The starting design is a nanobody (VHH) of 113 residues, modelled against acylphosphatase from Borrelia garinii subsp. bavariensis. All structures and binding outcomes described here are computational estimates, and none has been measured. Residues are numbered sequentially along each chain, not by an antibody convention.

Target sequence: MYKQQYFISGKVQGVGFRFFTEQIANNMKLKGFVKNLNDGRVEIVAFFNTNEQMKKFEKLLKNGNKYSNIENIEKKTLDENYPFQFNNFKIYY

Starting nanobody: DVQLQASGGGSVQAGGSLRLSCVASQNIEDLWSMGWYRQVPGSQRERVALISAKKITYAGSVEGRFTISRDNAKNSIYLQMNNLKPEDSAVYYCRANLFKVYWGQGTQVTVSS

Structure prediction before any mutation:
């Protein structure tokens, strides 16, 4: 199980990026969330069963949607004590 | 980890040109972004130019004078700096992003009037 937290900077708010992320995650049956942060970044938390699934998700994010432009991605591995569980992948507000 | 080697700094008179180079330790096609930042003593590093997934971005103060470019075969980016001004004097740093931010060592640019 790979539990990852991403912080994404660039032209990523107000351009459909959260919806794009949700579509990818639902097509891949991932669990977690995506939300806009007050500082202009997007936060993604996603749980993966395999390294290959994680790399596929990251590659699809890099391609982006038509209107977004990612300038920076930071990635943090969440440890086994991360307290939140997810049954699906949602946009949080 | 991504390692970055920057070079090409030096001293020039105002109106002159310099070309900075930065070589990465891995395929730059795999990086999320690469770019150039600069720092004068007592200030924070400021972005000069960035190549991201879909576009190139410049600081307003250098637009039209500086050009960032990429050579994937050499794992390198470049900064062509034309019409240099004394206010362009700084240490220039290469920066890359691959889930973390990586910095090269600085290269000094000095522009005398």

The nanobody lies along the target strand running from I70 to K75 and reaches the preceding loop and helix. Its CDR1 meets the helix around target K62, CDR2 faces the loop around target N69, and CDR3 pairs with the strand through backbone hydrogen bonds. From the framework, nanobody R47 forms a salt bridge with target E71. Each trial makes a replacement in the best design so far, called the baseline, and is compared with it.

## Trial 1: E29D

Nanobody E29, in CDR1, hydrogen bonds through its backbone to target K62, and E29D shortens its side chain while keeping the charge. The result is a large predicted loss, so the baseline stands. The variant has no reliable pose. Aspartate offers the same backbone groups, so the contact alone does not explain the loss.

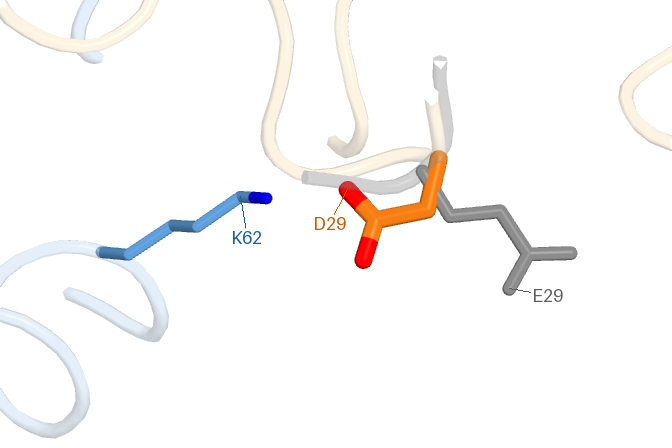
E29D laid onto the starting pose near target K62, with the old side chain in gray, the new one in orange and target residues in blue, as in all close-ups. Dashes in these pictures mark polar contacts in a single prediction; the description keeps to bonds found in a majority of the models.

## Trial 2: W32F

W32F places a smaller aromatic ring in CDR1, where the tryptophan rests against target L61, K62, I70 and I73. Predicted affinity rises sharply, and W32F enters the baseline. The phenylalanine keeps K62 and I73 but gives up L61 and I70, while a backbone hydrogen bond to K62 passes from nanobody L31 to D30. The smaller ring may fit more easily between helix and strand, letting CDR1 settle despite touching less of the target.

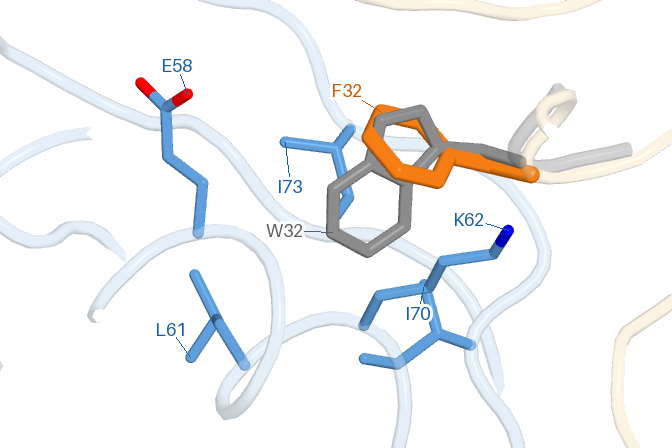
W32F beside target E58, L61, K62, I70 and I73.

## Trial 3: E29D

E29D is now made alongside F32, with the glutamate still bonded through its backbone to target K62. The variant comes out far behind in the prediction and is set aside. Its position on the target cannot be modelled with confidence, so the smaller ring nearby has not made room for aspartate here.

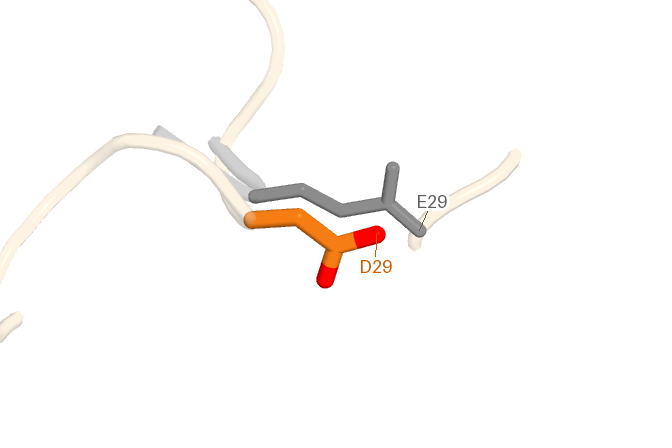
E29D, with no target residue close enough to be drawn.

## Trial 4: K54N

In CDR2, nanobody K54 hydrogen bonds to the backbone of target N65 and S68, and its own backbone bonds to target N69. K54N substitutes a short, neutral amide. Predicted affinity falls steeply, and lysine stays. No dependable pose emerges. A long side chain ending in a positive charge suits exposed backbone carbonyls, and asparagine probably cannot reach those of this loop.

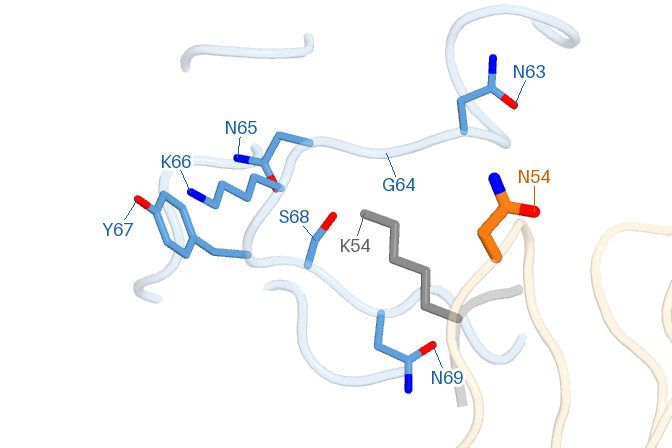
K54N beside the target loop, including N65, K66, S68 and N69.

## Trial 5: F99Y

F99Y adds a hydroxyl to the CDR3 ring that lies against target Y6, E58, I73 and K75, at a position whose backbone pairs with I73 and K75. The variant is inferior by the score and is not kept. Tyrosine preserves the pairing and gains a hydrogen bond to E58, but no longer packs against Y6. The new bond may not repay that lost packing and the cost of taking water away from the hydroxyl.

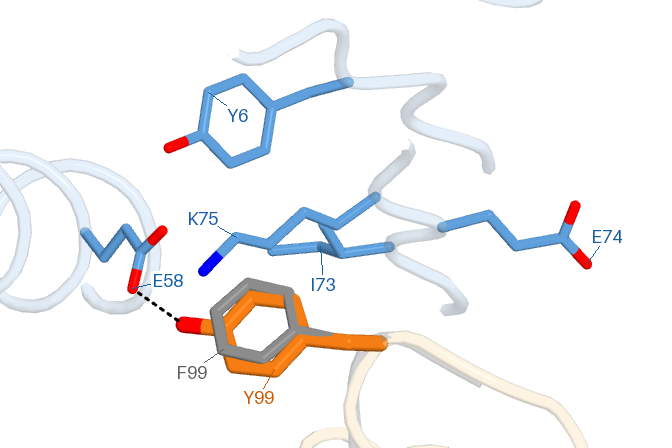
F99Y among target Y6, E58, I73, E74 and K75.

## Trial 6: F99I

F99I exchanges the same ring, with its contacts to target Y6, E58, I73 and K75, for a branched aliphatic group. A large predicted loss follows, and F99 remains. The model finds no convincing placement. Since tyrosine retains a pose and isoleucine does not, the site appears to need a broad, flat ring as well as hydrophobicity.

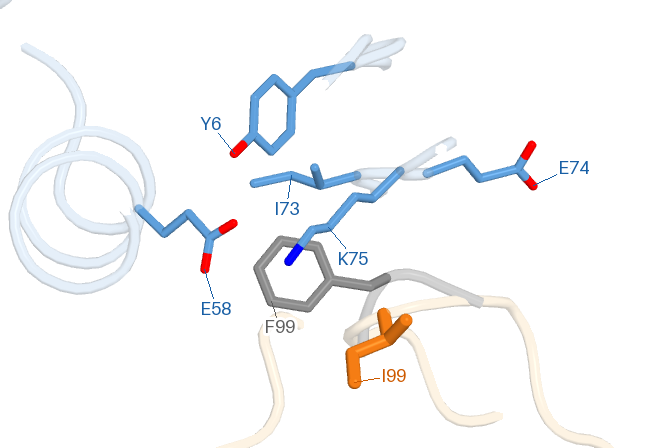
F99I laid onto the baseline pose, among target Y6, E58, I73, E74 and K75.

## Trial 7: L98Y

Nanobody L98, in CDR3, has no consistent contact with the target, and L98Y puts a larger aromatic side chain there. This gives a predicted gain, and Y98 joins F32 in the baseline. The tyrosine only grazes target I73, which does little to explain the result. It may instead steady CDR3, since both neighbours, nanobody N97 and F99, engage the target strand.

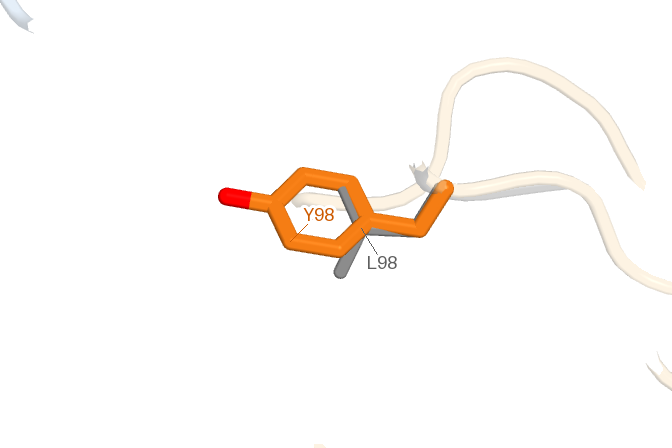
L98Y, with no target residue close enough to be drawn.

## Trial 8: E29D

With F32 and Y98 both present, E29D again shortens the CDR1 residue whose backbone bonds to target K62. Predicted affinity falls, though less steeply than before, and glutamate is retained. This time the complex holds its pose and the bond to K62 persists. The preference for glutamate across these backgrounds may therefore concern the shape of CDR1, although the contacts do not show this.

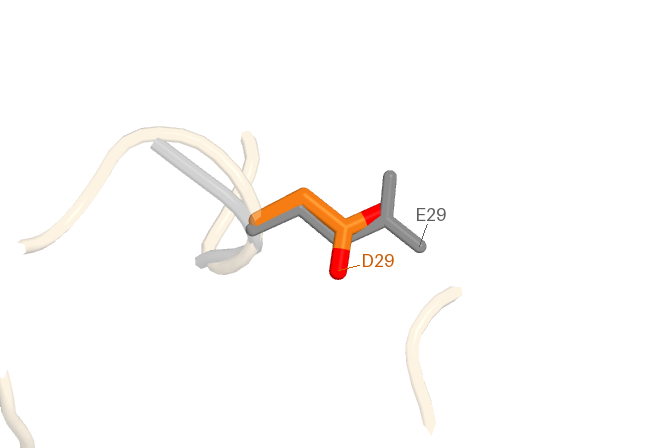
E29D in the design carrying F32 and Y98, with no target residue near enough to be drawn.

## Trial 9: N97L

Nanobody N97, in CDR3, packs against target N72 and hydrogen bonds both to it and to the backbone of target I73. N97L introduces a nonpolar side chain of similar size. The variant is far inferior by the score, leaving the baseline unchanged. It has no trustworthy pose, plausibly because leucine would cover polar groups on the strand without supplying partners for them.

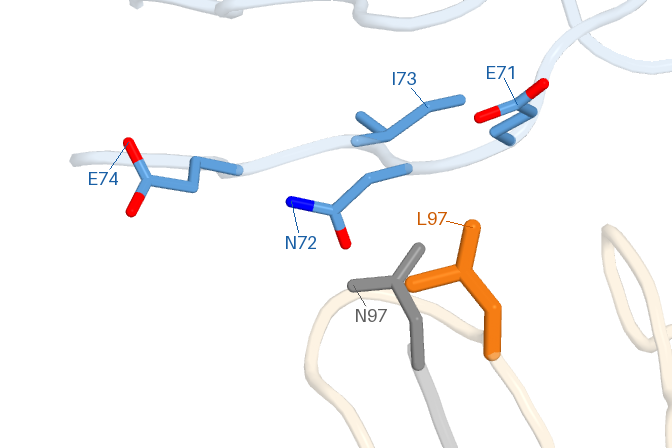
N97L beside target E71, N72, I73 and E74.

## Trial 10: A53S

A53S adds a hydroxyl in CDR2, where the alanine only brushes target K62, N69 and I70. The variant comes out ahead in the prediction, and S53 is carried forward. Serine hydrogen bonds to N69 and to the backbone of I70 through both its side chain and its main chain, and it packs against I70. Nanobody S33 also gains packing on target E71, while nanobody K54 now bonds to the backbone of target N63 and lies against K66. A small polar group seems to draw CDR2 into closer register with the target.

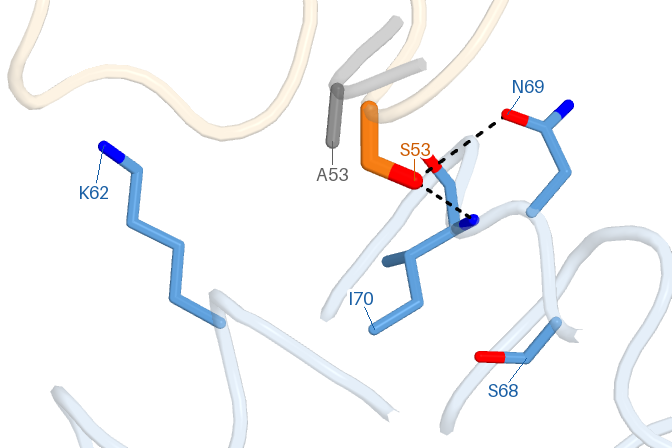
A53S beside target K62, S68, N69 and I70.

## Trial 11: L50Y

Nanobody L50, in CDR2, rests against target E71, and L50Y replaces it with a bulky ring. The predicted loss is large, so leucine stays. No pose is well supported. Target E71 is already surrounded by nanobody S33, R47 and S52, and the remaining space may not accept a different shape.

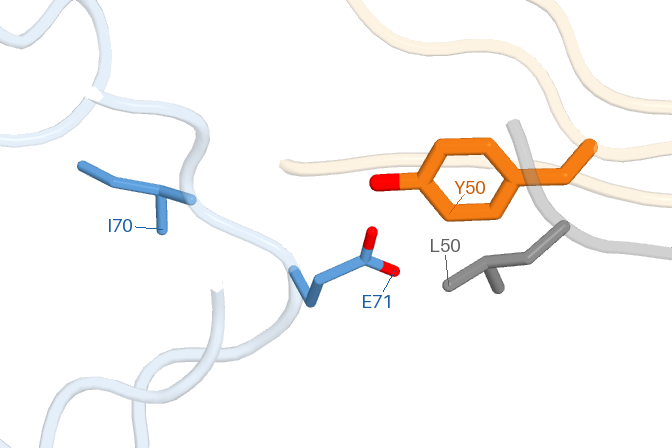
L50Y beside target I70 and E71.

## Trial 12: R95H

R95H shortens the CDR3 side chain that hydrogen bonds to target N72. Predicted affinity drops markedly, and the replacement is discarded. Histidine makes no lasting contact with the target. Nanobody F32 and F99 pick up contacts with N72, but S53 loses its backbone pairing and packing with target I70, and K54 leaves target K66. Arginine's reach thus appears to help position the whole interface, including CDR2.

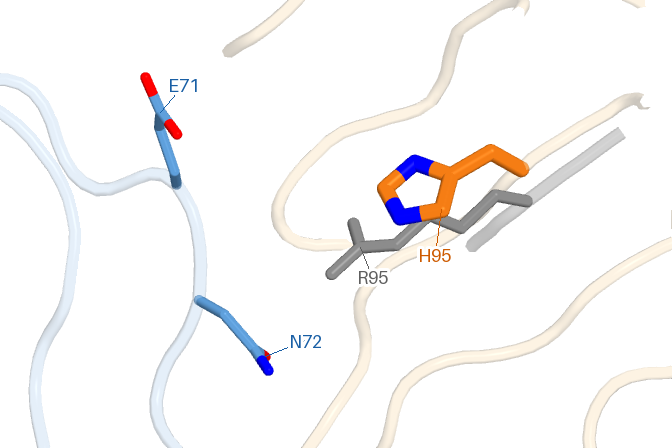
R95H beside target E71 and N72.

## Trial 13: L50I

L50I keeps the size and hydrophobicity of the leucine lying on target E71 but moves its branch nearer the backbone. The variant finishes far behind in the prediction and is dropped. As with tyrosine, the pose is uncertain. Together these results suggest that the particular shape of leucine matters, since even its isomer is a poor substitute.

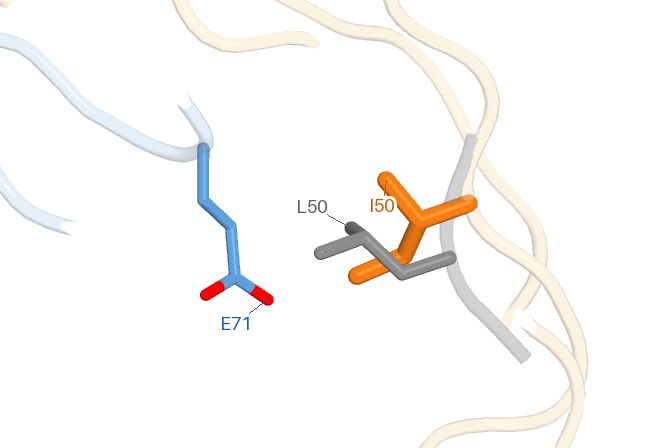
L50I beside target E71.

## Trial 14: S53G

S53G removes the side chain from the CDR2 serine that bonds to target N69 and I70. The outcome is a large predicted loss, and S53 is retained. The variant cannot be placed reliably. Alanine supported a pose without a hydroxyl, so the missing bonds are probably only part of the cause, and glycine may also leave the loop too flexible.

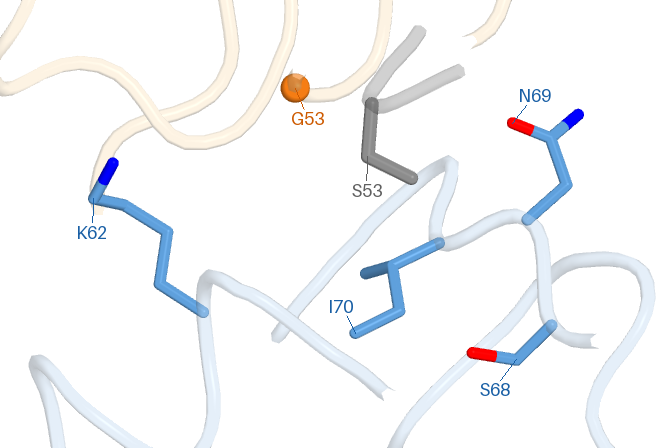
S53G beside target K62, S68, N69 and I70.

## Trial 15: S33N

Nanobody S33, in CDR1, packs against target E71 and hydrogen bonds to its backbone. S33N keeps the position polar but enlarges it. By the score the variant is much inferior, and the baseline holds. No confident model of the complex results. Serine approaches the target main chain closely, and an amide is likely too large to make the same bond.

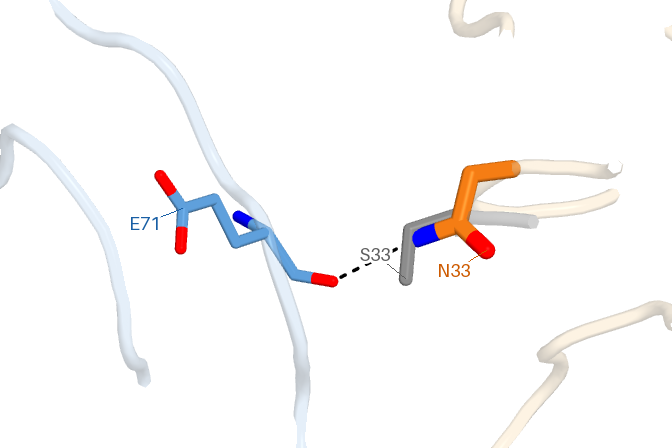
S33N beside target E71.

## Trial 16: N97K

N97K puts a long, charged side chain in place of the CDR3 amide that bonds to target N72 and the backbone of I73. Predicted affinity falls heavily, so N97 stays. Like leucine, lysine yields no credible pose. The position seems to require a compact group that can both donate and accept hydrogen bonds, which neither replacement provides.

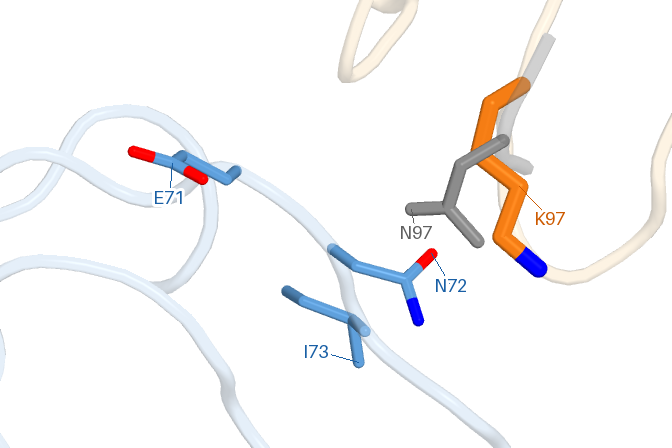
N97K beside target E71, N72 and I73.

## Trial 17: F99Y

F99Y is tried in the baseline containing Y98 and S53, where the phenylalanine still lies against target Y6, E58, I73 and K75. It brings a predicted loss and is not adopted. Once more tyrosine keeps the backbone pairing, bonds to E58 and loses Y6. The repeated pattern suggests a local preference for the unsubstituted ring.

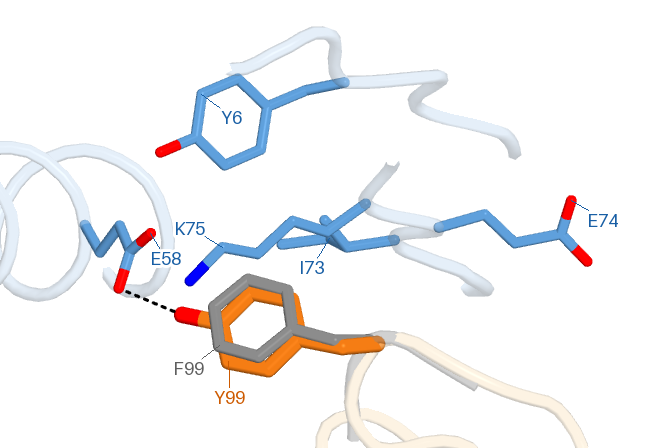
F99Y in the design carrying Y98 and S53, among target Y6, E58, I73, E74 and K75.

## Trial 18: S52E

In CDR2, nanobody S52 hydrogen bonds to target N69 and packs against target E71. S52E makes this residue longer and acidic. The variant comes out well behind in the prediction, and serine is kept. The new carboxylate sits close to that of E71, and nanobody S33 and L50 both lose their contacts with that residue. Repulsion between the like charges probably pushes this part of the interface apart.

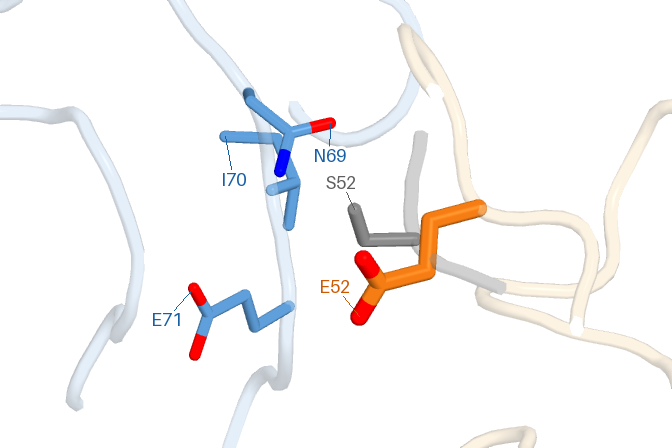
S52E beside target N69, I70 and E71.

## The resulting design

The best design is W32F/A53S/L98Y, from trial 10. It shows a large predicted gain over the start, and its interface is modelled with confidence.

Final nanobody: DVQLQASGGGSVQAGGSLRLSCVASQNIEDLFSMGWYRQVPGSQRERVALISSKKITYAGSVEGRFTISRDNAKNSIYLQMNNLKPEDSAVYYCRANYFKVYWGQGTQVTVSS

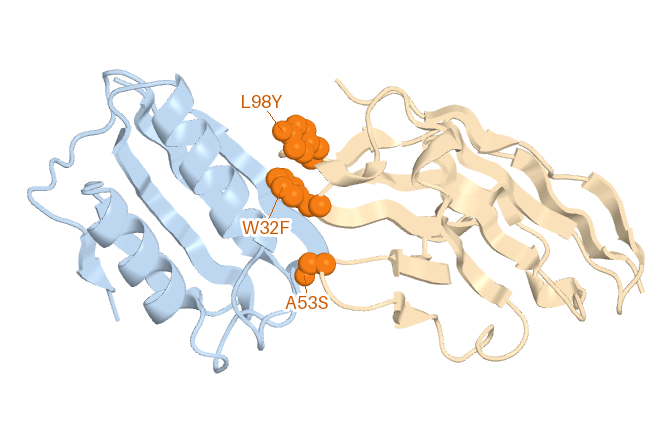
The final complex, with the target in pale blue, the nanobody in pale orange and the side chains that differ from the start as orange spheres.

The predictions favor a binder that follows the target's I70 to K75 strand and satisfies its exposed polar groups. Small serines at nanobody positions 33, 52 and 53 suit target N69, I70 and E71, while N97 and the longer R95 suit target N72. Leucine at nanobody position 50 fits against target E71, beside the salt bridge from R47, which was never varied. Lysine at position 54 reaches the backbone of the target loop.

At the hydrophobic contacts, the predictions favor phenylalanine, both at nanobody position 32 against target K62 and I73 and at position 99 against target Y6, E58, I73 and K75. They also prefer nanobody E29 and Y98, for reasons the contacts leave unclear. They disfavor negative charge or added bulk near target E71, glycine at position 53, shorter residues at 54 and 95, and the loss of the amide at 97. A new hydrogen bond is expected to help when it accompanies closer packing, as with S53, but not when it displaces packing, as with Y99.